Scientist: The target is a response regulator transcription factor from Brachymonas, with this sequence: MPGVLEIIVVEDHRLLRDELVDYLSSPDWHVRGVSSGRELDVAMTETPADVLVLDLNLPQEDGISIARRIRKAFPEIGIVMLTARGDQADRALGYGSGADVYLTKPTHVGELESVLFNLSCRIRPRDDVQLMLSEHLLRLTHADGRSASLTNSEYRVLRLLVGTPGQELGYAPLCELLYPDDDAVSQSRQRLAVLMTRLRQKMQEEMGVEQCVKSVRGQGYRLTVPIRLVP

The starting binder is a nanobody: QVQLVESGGGLVQAGGSLRLSCAASGFTRPIIQWRWYRQAPGKEREWVAAIRLFLNLTYYADSVKGRFTISRDNAKNTVYLQMNSLKPEDTAVYYCNVRAGEFLKDFRKYWGQGTQVTVSA

Predicted complex (target, then binder):
């Protein structure tokens, strides 16, 4: 259906598979669970997926083998691999698995959700989410091509807000994380206020994004626009 | 101890409005998603609206899109459902649901007791 993202989760553990399907499902995301590569092949024939969430260690056929043949058959598909260990991810990279992203278990729900959202924006662009924050480049990018280079402090504050459920943090947590060496809370709060003023100005001037971060009634700061974290 | 307390239900005429509230307390794990469900007599429980907190995005079932608005107040640890242009078909017990926990294997789901909404013709 237009506008609905088709996601298949390949996971042999029934309870975990059911929890993933239930957690990820929304009107925008139609999520199906299968337990094997064979079940995946049947499901893909019925309705091709836009994105796979694929366990690397499956009992019959390993996830690398599945990813390779699926990538060959569906070049545009998004593939997220779940691995038990980092060395499995390194091996998968060396074999050219065709996966877009690797996540190490135990699966962090925020990371998985963010990865799926980022892939969905590539496949099903949304008018209401236009900003991407790059960890590697210290850069904020708009879907229209505009971008801004961030200082380390600017990146860190955005990263903290993006990584927090609700995307809101109080002054004390922000100051403790950003300025752990400051002796006085009032000093840290002043530095935070200057940082936020500078960040707002940069985003307005370089990105055309107004009021990206708002002060919350003497309590802290909150993101006012969706920002997705990318490598 | 974890508690979810819904309020704001009641009887309203078609075309009217209600605002439901769900106050959360006692959580030791971070809340990552707020959801509203509803269940009419003799029918299956259906999803109505959600906030995915990591994405800071709201979601709505097609049947309520444009009429209902989900929002939150973090200071009060409370989610709201503003229901406008109510129809008799919206008559149901409305349930708050919370998903909490950072890792999939450790996440937990919590349900409120429900609040009755009745929309008369």
């Amino acid at each position: 259906m237009p506008g609905v993202l088709e996601i298949i989760v390949v996971e042999d553990h029934r309870l975990l598979r059911d929890e993933l399907v239930d957690y990820l499902s929304s009107p925008d995301w139609h999520v199906r669970g299968v337990s094997s590569g064979r079940e995946l092949d049947v499901a893909m024939t019925e309705t091709p997926a836009d994105v796979l969430v694929l366990d690397l260690n499956l009992p019959q056929e390993d996830g690398i083998s599945i990813a390779r043949r699926i990538r060959k058959a569906f070049p545009e598909i998004g593939i997220v691999m779940l691995t038990a260990r980092g060395d499995q991810a390194d091996r998968a990279l060396g074999y050219g698995s065709g996966a877009d992203v690797y996540l190490t278990k135990p699966t962090h729900v925020g990371e998985l959700e963010s990865v799926l959202f980022n892939l969905s924006c590539r496949i099903r662009p949304r008018d209401d989410v236009q900003l991407m924050l790059s960890e590697h480049l210290l850069r904020l990018t708009h879907a229209d091509g505009r971008s801004a280079s961030l200082t380390n402090s600017e990146y860190r504050v955005l990263r903290l807000l993006v990584g927090t459920p609700g995307q809101e943090l109080g002054y004390a947590p922000l100051c403790e994380l950003l300025y752990p060496d400051d002796d006085a809370v009032s000093q840290s709060r002043q530095r935070l206020a200057v940082l936020m003023t500078r960040l707002r100005q940069k985003m307005q001037e370089e990105m055309g994004v107004e009021q990206c971060v708002k002060s919350v009634r003497g309590q802290g700061y909150r993101l006012t626009v969706p920002i997705r974290l990318v490598p | 101890q974890v508690q979810l307390v819904e309020s704001g239900g009641g009887l309203v005429q078609a075309g009217g409005s209600l605002r439901l509230s769900c106050a959360a307390s006692g959580f030791t794990r971070p809340i990552i998603q707020w959801r509203w469900y509803r269940q009419a007599p003799g029918k299956e429980r259906e999803w109505v609206a959600a906030i995915r907190l990591f994405l800071n995005l709201t979601y709505y079932a097609d049947s309520v899109k444009g009429r209902f608005t989900i929002s939150r107040d973090n200071a009060k640890n409370t989610v709201y459902l503003q229901m406008n242009s109510l129809k008799p078909e919206d008559t149901a017990v409305y349930y708050c649901n919370v998903r909490a926990g950072e890792f999939l294997k450790d996440f937990r789901k919590y349900w409120g007791q429900g609040t009755q909404v009745t929309v008369s013709a």

Where do they meet?

Colleague: The structures are modelled, and each mutation's effect on binding is judged by computer, with nothing measured. Numbering runs sequentially along each chain, not by an antibody scheme.

The binder's CDR3 lies against target helices carrying Glu19, Asp22, Tyr23 and Val109, with CDR1 also touching the latter two. CDR2 covers target Glu113 and Phe117 and the loop from Pro165 to Gln167. The starting nanobody is our working design until a mutation scores above it.

Scientist: The first round changes binder leucine 53 to tryptophan. What happens?

Colleague: This CDR2 leucine rests on target Pro165 and Gly166, with a backbone hydrogen bond to the glycine. The mutant comes out behind in the prediction. Tryptophan keeps no consistent contact, and neighbouring binder residues lose their hold on target Gln167. The large ring probably fits this loop poorly.

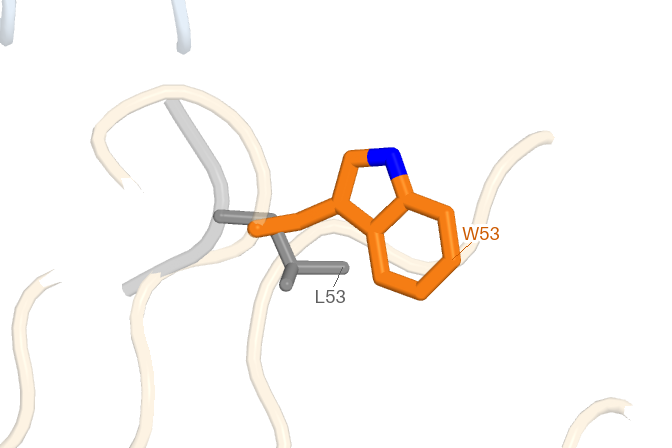
Leucine 53 to tryptophan, with the old binder overlaid on the new pose and no target residue near enough to draw; close-ups show old side chains gray, new ones orange and target residues blue. The close-ups each come from a single predicted structure, whose polar contacts are dashed; the text goes by what most predictions agree on, which may be fewer bonds.

Scientist: What about phenylalanine 107 to tryptophan, in CDR3?

Colleague: The phenylalanine leans on target Tyr23. Predicted binding is weaker with tryptophan. It reaches target Val109 as well, but the pose shifts and binder Leu53 loses its bond to target Gly166. Extra bulk here seems to disturb contacts elsewhere.

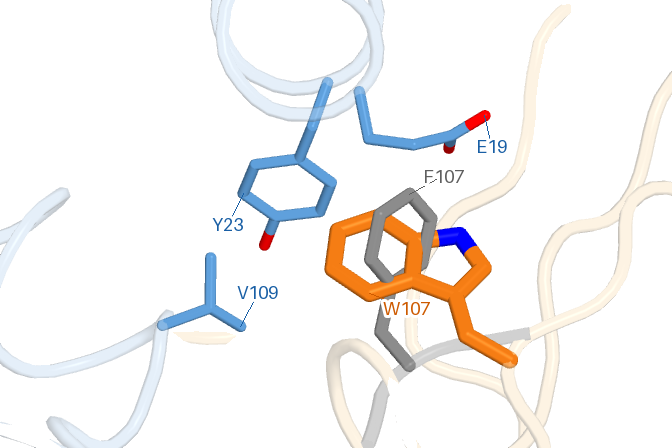
Phenylalanine 107 to tryptophan, with target Glu19, Tyr23 and Val109.

Scientist: And phenylalanine 54 to glutamate, in CDR2?

Colleague: That ring touches target His108, Gly110, Gly163 and Pro165, while its backbone bonds to Gln167. The mutant scores far below the working design and cannot be placed reliably. A negative charge near target Glu113 may be unfavorable, though there are no dependable contacts to check.

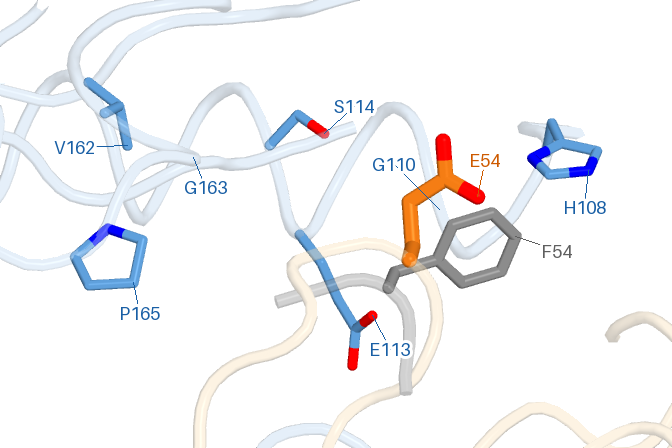
Phenylalanine 54 to glutamate, with target His108, Gly110, Glu113 and Pro165.

Scientist: What does arginine 52 to tyrosine do?

Colleague: This CDR2 arginine forms a salt bridge with target Glu113, lies against Trp29 and hydrogen-bonds to the Leu24 backbone. Predicted binding is much weaker, and no trustworthy pose emerges. A neutral, rigid ring presumably cannot supply that combination of charge and reach.

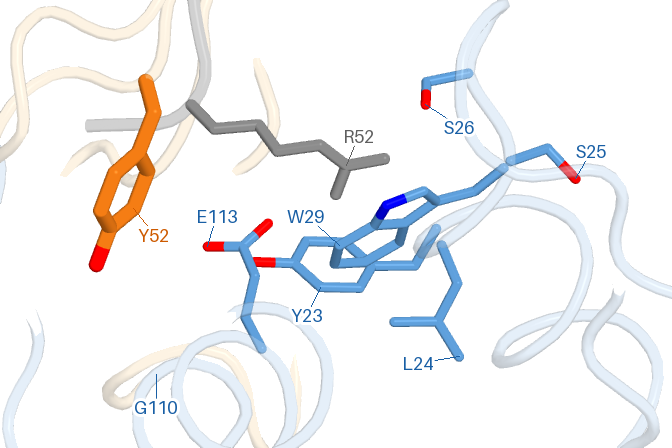
Arginine 52 to tyrosine, overlaid on the earlier pose, with target Leu24, Trp29 and Glu113.

Scientist: How about leucine 55 to asparagine, in the same loop?

Colleague: The leucine sits against target Glu113 and Phe117. This mutation scores below the working design. Asparagine only grazes target Phe117, Gly166 and Gln167, while binder Phe54 moves onto Phe117 and binder Leu53 loses its packing. A polar amide is likely a poor partner for that aromatic surface.

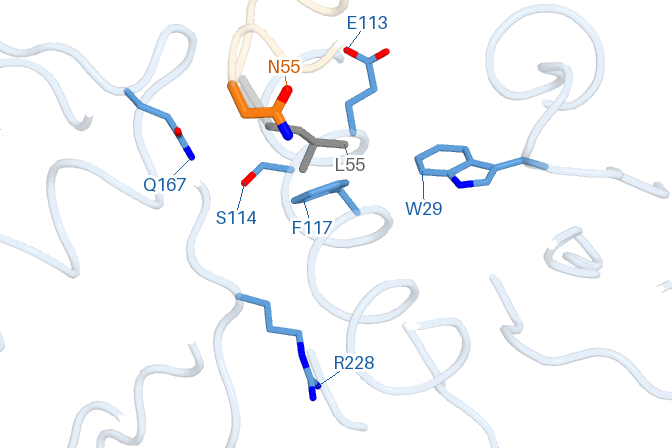
Leucine 55 to asparagine, with target Glu113, Phe117 and Gln167.

Scientist: And arginine 52 to serine?

Colleague: Again this replaces the link to target Leu24, Trp29 and Glu113. The variant falls far behind in the prediction, with no dependable placement. Since a small residue fares like a bulky one, losing arginine's interactions seems a better explanation than crowding.

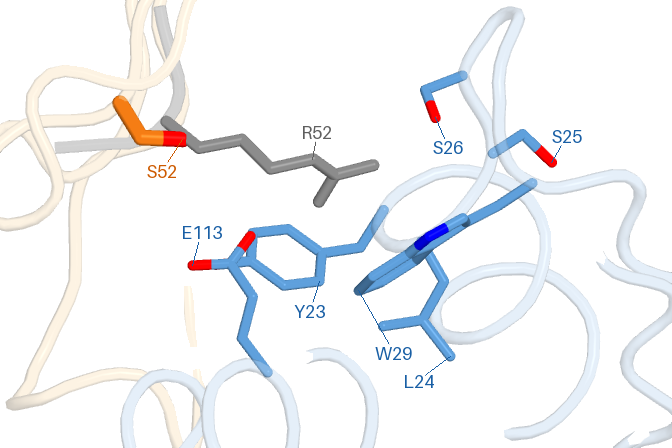
Arginine 52 to serine, overlaid on the earlier pose, with target Leu24, Trp29 and Glu113.

Scientist: What comes of lysine 109 to phenylalanine, in the binder's CDR3?

Colleague: The lysine pairs with target Asp22 in a salt bridge. Predicted binding becomes far weaker, and the binder's position is uncertain. This acidic stretch of helix probably needs a positive partner here.

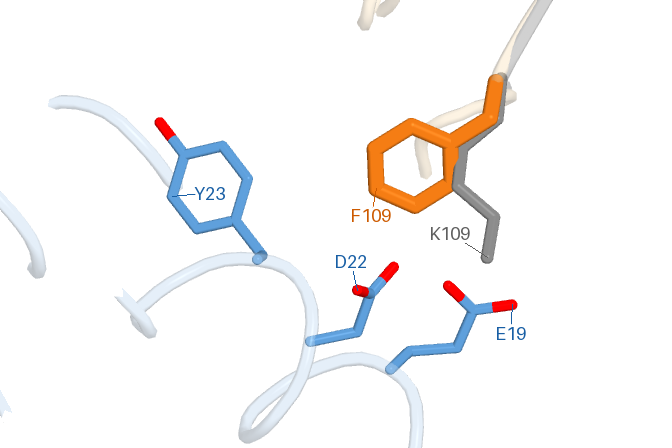
Lysine 109 to phenylalanine, overlaid on the earlier pose, with target Glu19, Asp22 and Tyr23.

Scientist: What about leucine 53 to serine?

Colleague: That is the leucine on target Pro165 and Gly166. Serine scores below it. Like tryptophan, it makes no lasting contact, and its neighbours let go of target Gln167. A medium nonpolar side chain may be what seats this part of CDR2 for backbone bonding.

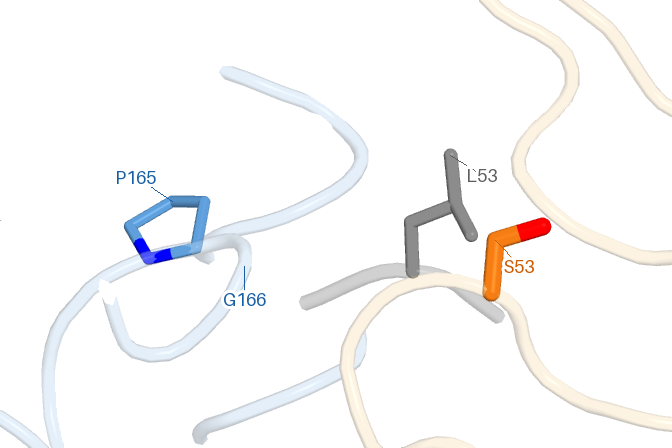
Leucine 53 to serine, with target Pro165 and Gly166.

Scientist: And phenylalanine 107 to leucine?

Colleague: This replaces the ring against target Tyr23. It comes out ahead in the prediction and becomes the working design. Leucine touches target Tyr23 and Val109, and binder Gln33 and Arg99 now meet Tyr23 too. Tryptophan also reached Val109, so the advantage likely lies in leucine fitting without displacing the binder.

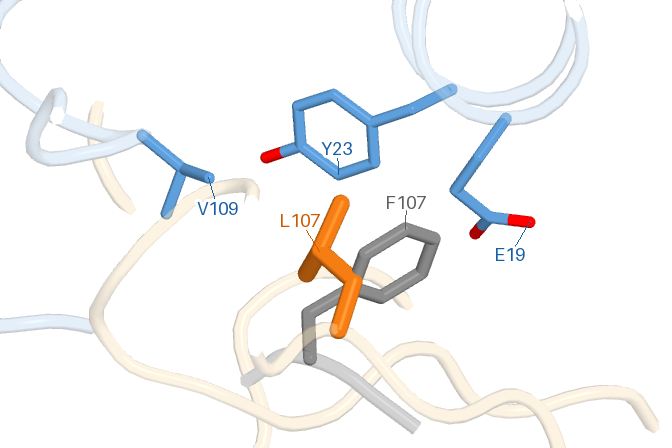
Phenylalanine 107 to leucine, with target Glu19, Tyr23 and Val109.

Scientist: From there, what does leucine 107 to valine do?

Colleague: Leucine spans target Tyr23 and Val109, and predicted binding is weaker with valine. It merely brushes those two and Glu19, while binder Arg99 slips off Tyr23. Valine appears too short to fill the space, so leucine stays.

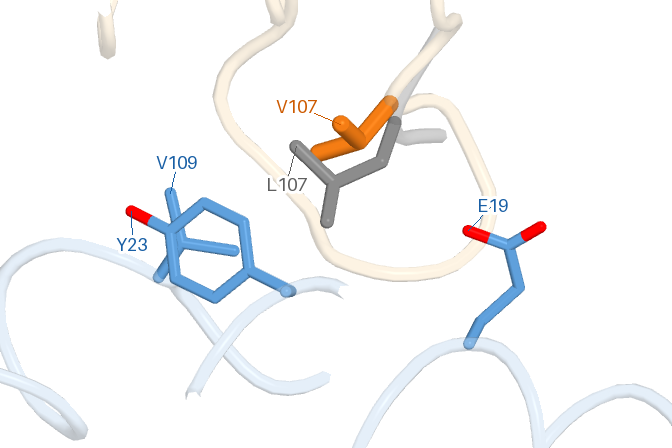
Leucine 107 to valine, with target Glu19, Tyr23 and Val109.

Scientist: The next round is leucine 55 to proline. How does it fare?

Colleague: In the working design, this leucine contacts target Glu113, Ser114 and Phe117. Proline scores about level and is not kept. Of those contacts it retains only Phe117. Considering asparagine's result, nonpolar contact with that ring may be what matters.

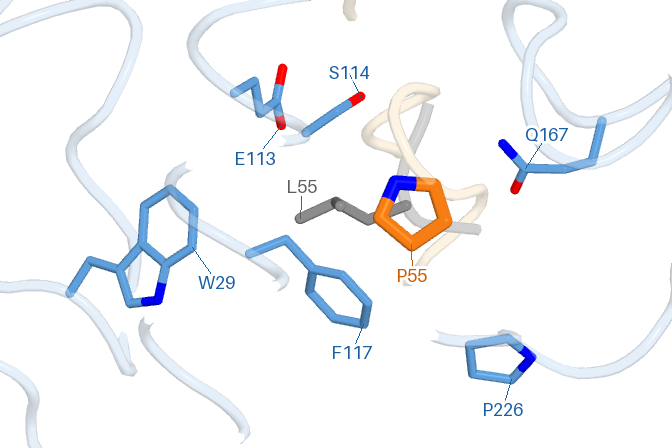
Leucine 55 to proline, with target Glu113, Ser114 and Phe117.

Scientist: And phenylalanine 54 to leucine?

Colleague: The ring now lies on target His108 and Gly110. The prediction is essentially unchanged, so phenylalanine remains. Leucine touches target Pro165 instead, suggesting that an aromatic ring is optional here.

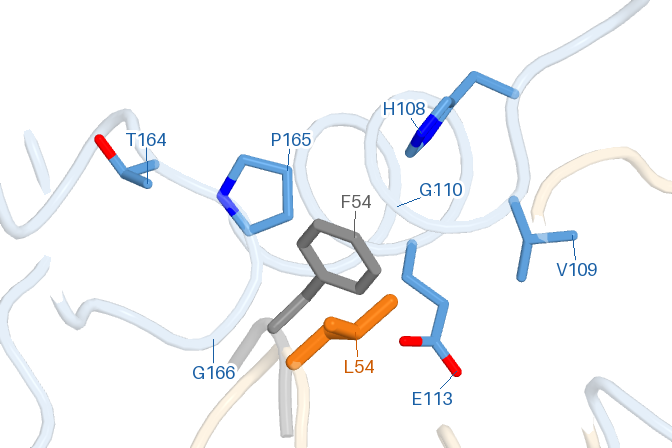
Phenylalanine 54 to leucine, with target His108, Gly110 and Pro165.

Scientist: What about arginine 52 to tyrosine, now with binder Leu107 present?

Colleague: Here arginine bonds to the backbones of target Tyr23 and Leu24, and still meets Trp29 and Glu113. Tyrosine scores far below it, again without a reliable pose. The dependence on arginine seems to hold in both backgrounds.

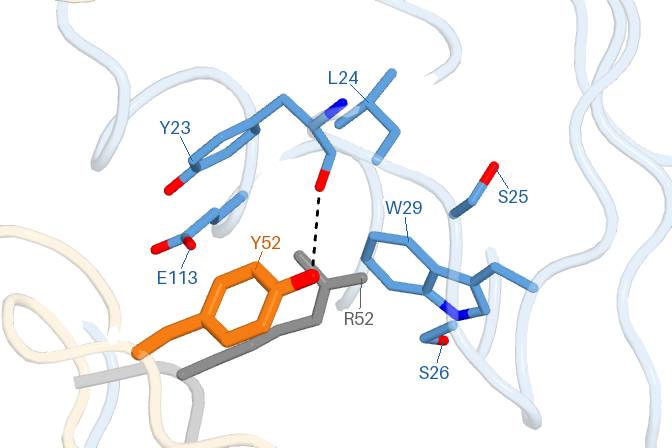
Arginine 52 to tyrosine, overlaid on the earlier pose, with target Tyr23, Leu24, Trp29 and Glu113.

Scientist: And phenylalanine 54 to arginine?

Colleague: Starting from the ring on target His108 and Gly110, predicted binding is about the same, and the working design stands. Arginine keeps the Gly110 contact. Its tolerance suggests that glutamate's problem was negative charge specifically, although that mutation was made in the starting design.

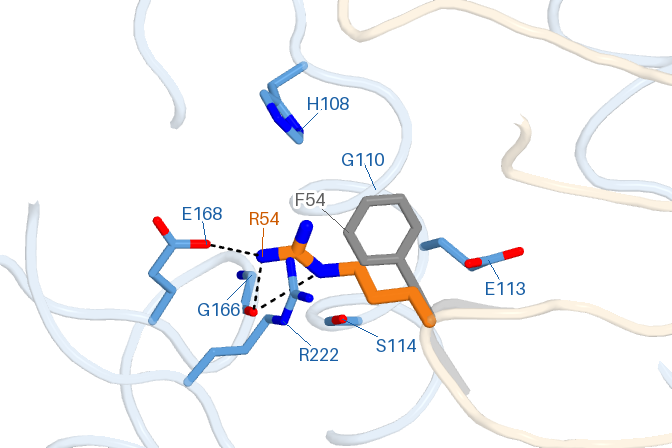
Phenylalanine 54 to arginine, with the old binder overlaid on the new pose, beside target His108, Gly110 and Glu113.

Scientist: What happens with isoleucine 32 to leucine, in CDR1?

Colleague: Isoleucine touches target Tyr23 and Val109. Leucine scores above it and is carried forward. It keeps both contacts and adds target Pro165, while binder Phe54 regains target Gly163. Moving the side chain's branch outward may suit this nonpolar patch better.

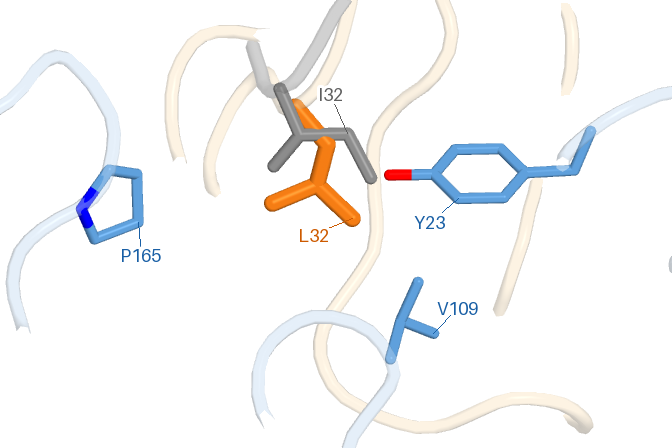
Isoleucine 32 to leucine, with target Tyr23, Val109 and Pro165.

Scientist: And arginine 99 to phenylalanine, in CDR3?

Colleague: The arginine makes a salt bridge with target Asp22 and touches Tyr23. Predicted binding is stronger with phenylalanine, which joins the working design. The ring lies against both residues, and hydrogen bonds appear from binder Arg35 to target Ser25 and from binder Lys109 to target Glu19, though binder Asn74 loses one to target Glu168. Packing may be worth more than charge here, perhaps because Lys109 still pairs with Asp22.

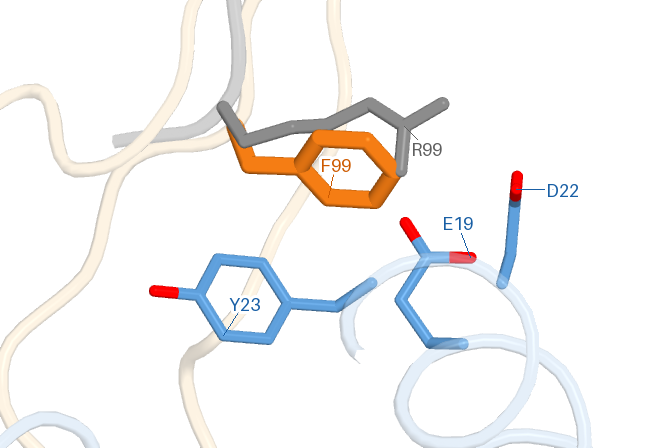
Arginine 99 to phenylalanine, with target Glu19, Asp22 and Tyr23.

Scientist: Which design ranks highest overall?

Colleague: The one combining isoleucine 32 to leucine, arginine 99 to phenylalanine and phenylalanine 107 to leucine. It comes out far ahead of the start in the prediction, with a confidently modelled interface. Its sequence is: QVQLVESGGGLVQAGGSLRLSCAASGFTRPILQWRWYRQAPGKEREWVAAIRLFLNLTYYADSVKGRFTISRDNAKNTVYLQMNSLKPEDTAVYYCNVFAGEFLKDLRKYWGQGTQVTVSA

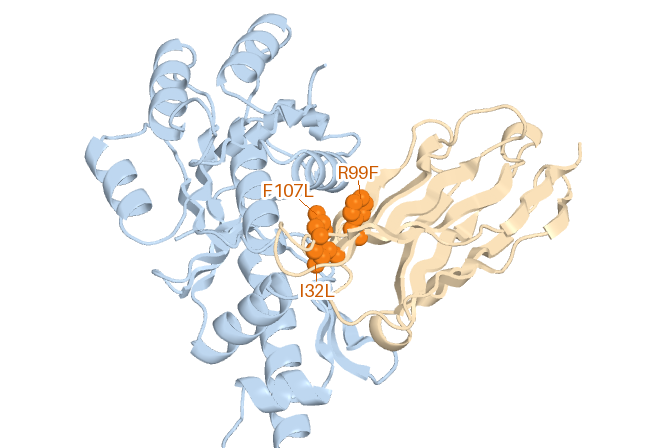
The whole final complex, with the target pale blue, the binder pale orange and side chains that differ from the start as orange spheres.

Scientist: So what does this target want from a binder?

Colleague: The predictions favor well-fitted nonpolar packing around target Tyr23: leucine at binder positions 32 and 107, and phenylalanine at 99. They also favor two positive anchors, binder Arg52 facing target Glu113 and binder Lys109 facing target Glu19 and Asp22. Salt bridges need judging individually, since the one at binder position 99 is replaceable.

In CDR2, they favor Leu53 against target Pro165 and Gly166, and a nonpolar residue at 55 against target Phe117. Binder position 54 accepts phenylalanine, leucine or arginine. Binder Glu102 and Leu104 also make backbone bonds to target Val109 and Thr107, though no round tests them.

The predicted choices to avoid in the binder are removing either positive anchor, glutamate at 54, asparagine at 55, and side chains much larger or smaller than leucine at 53. At 107, both the aromatic rings and the shorter valine score below leucine.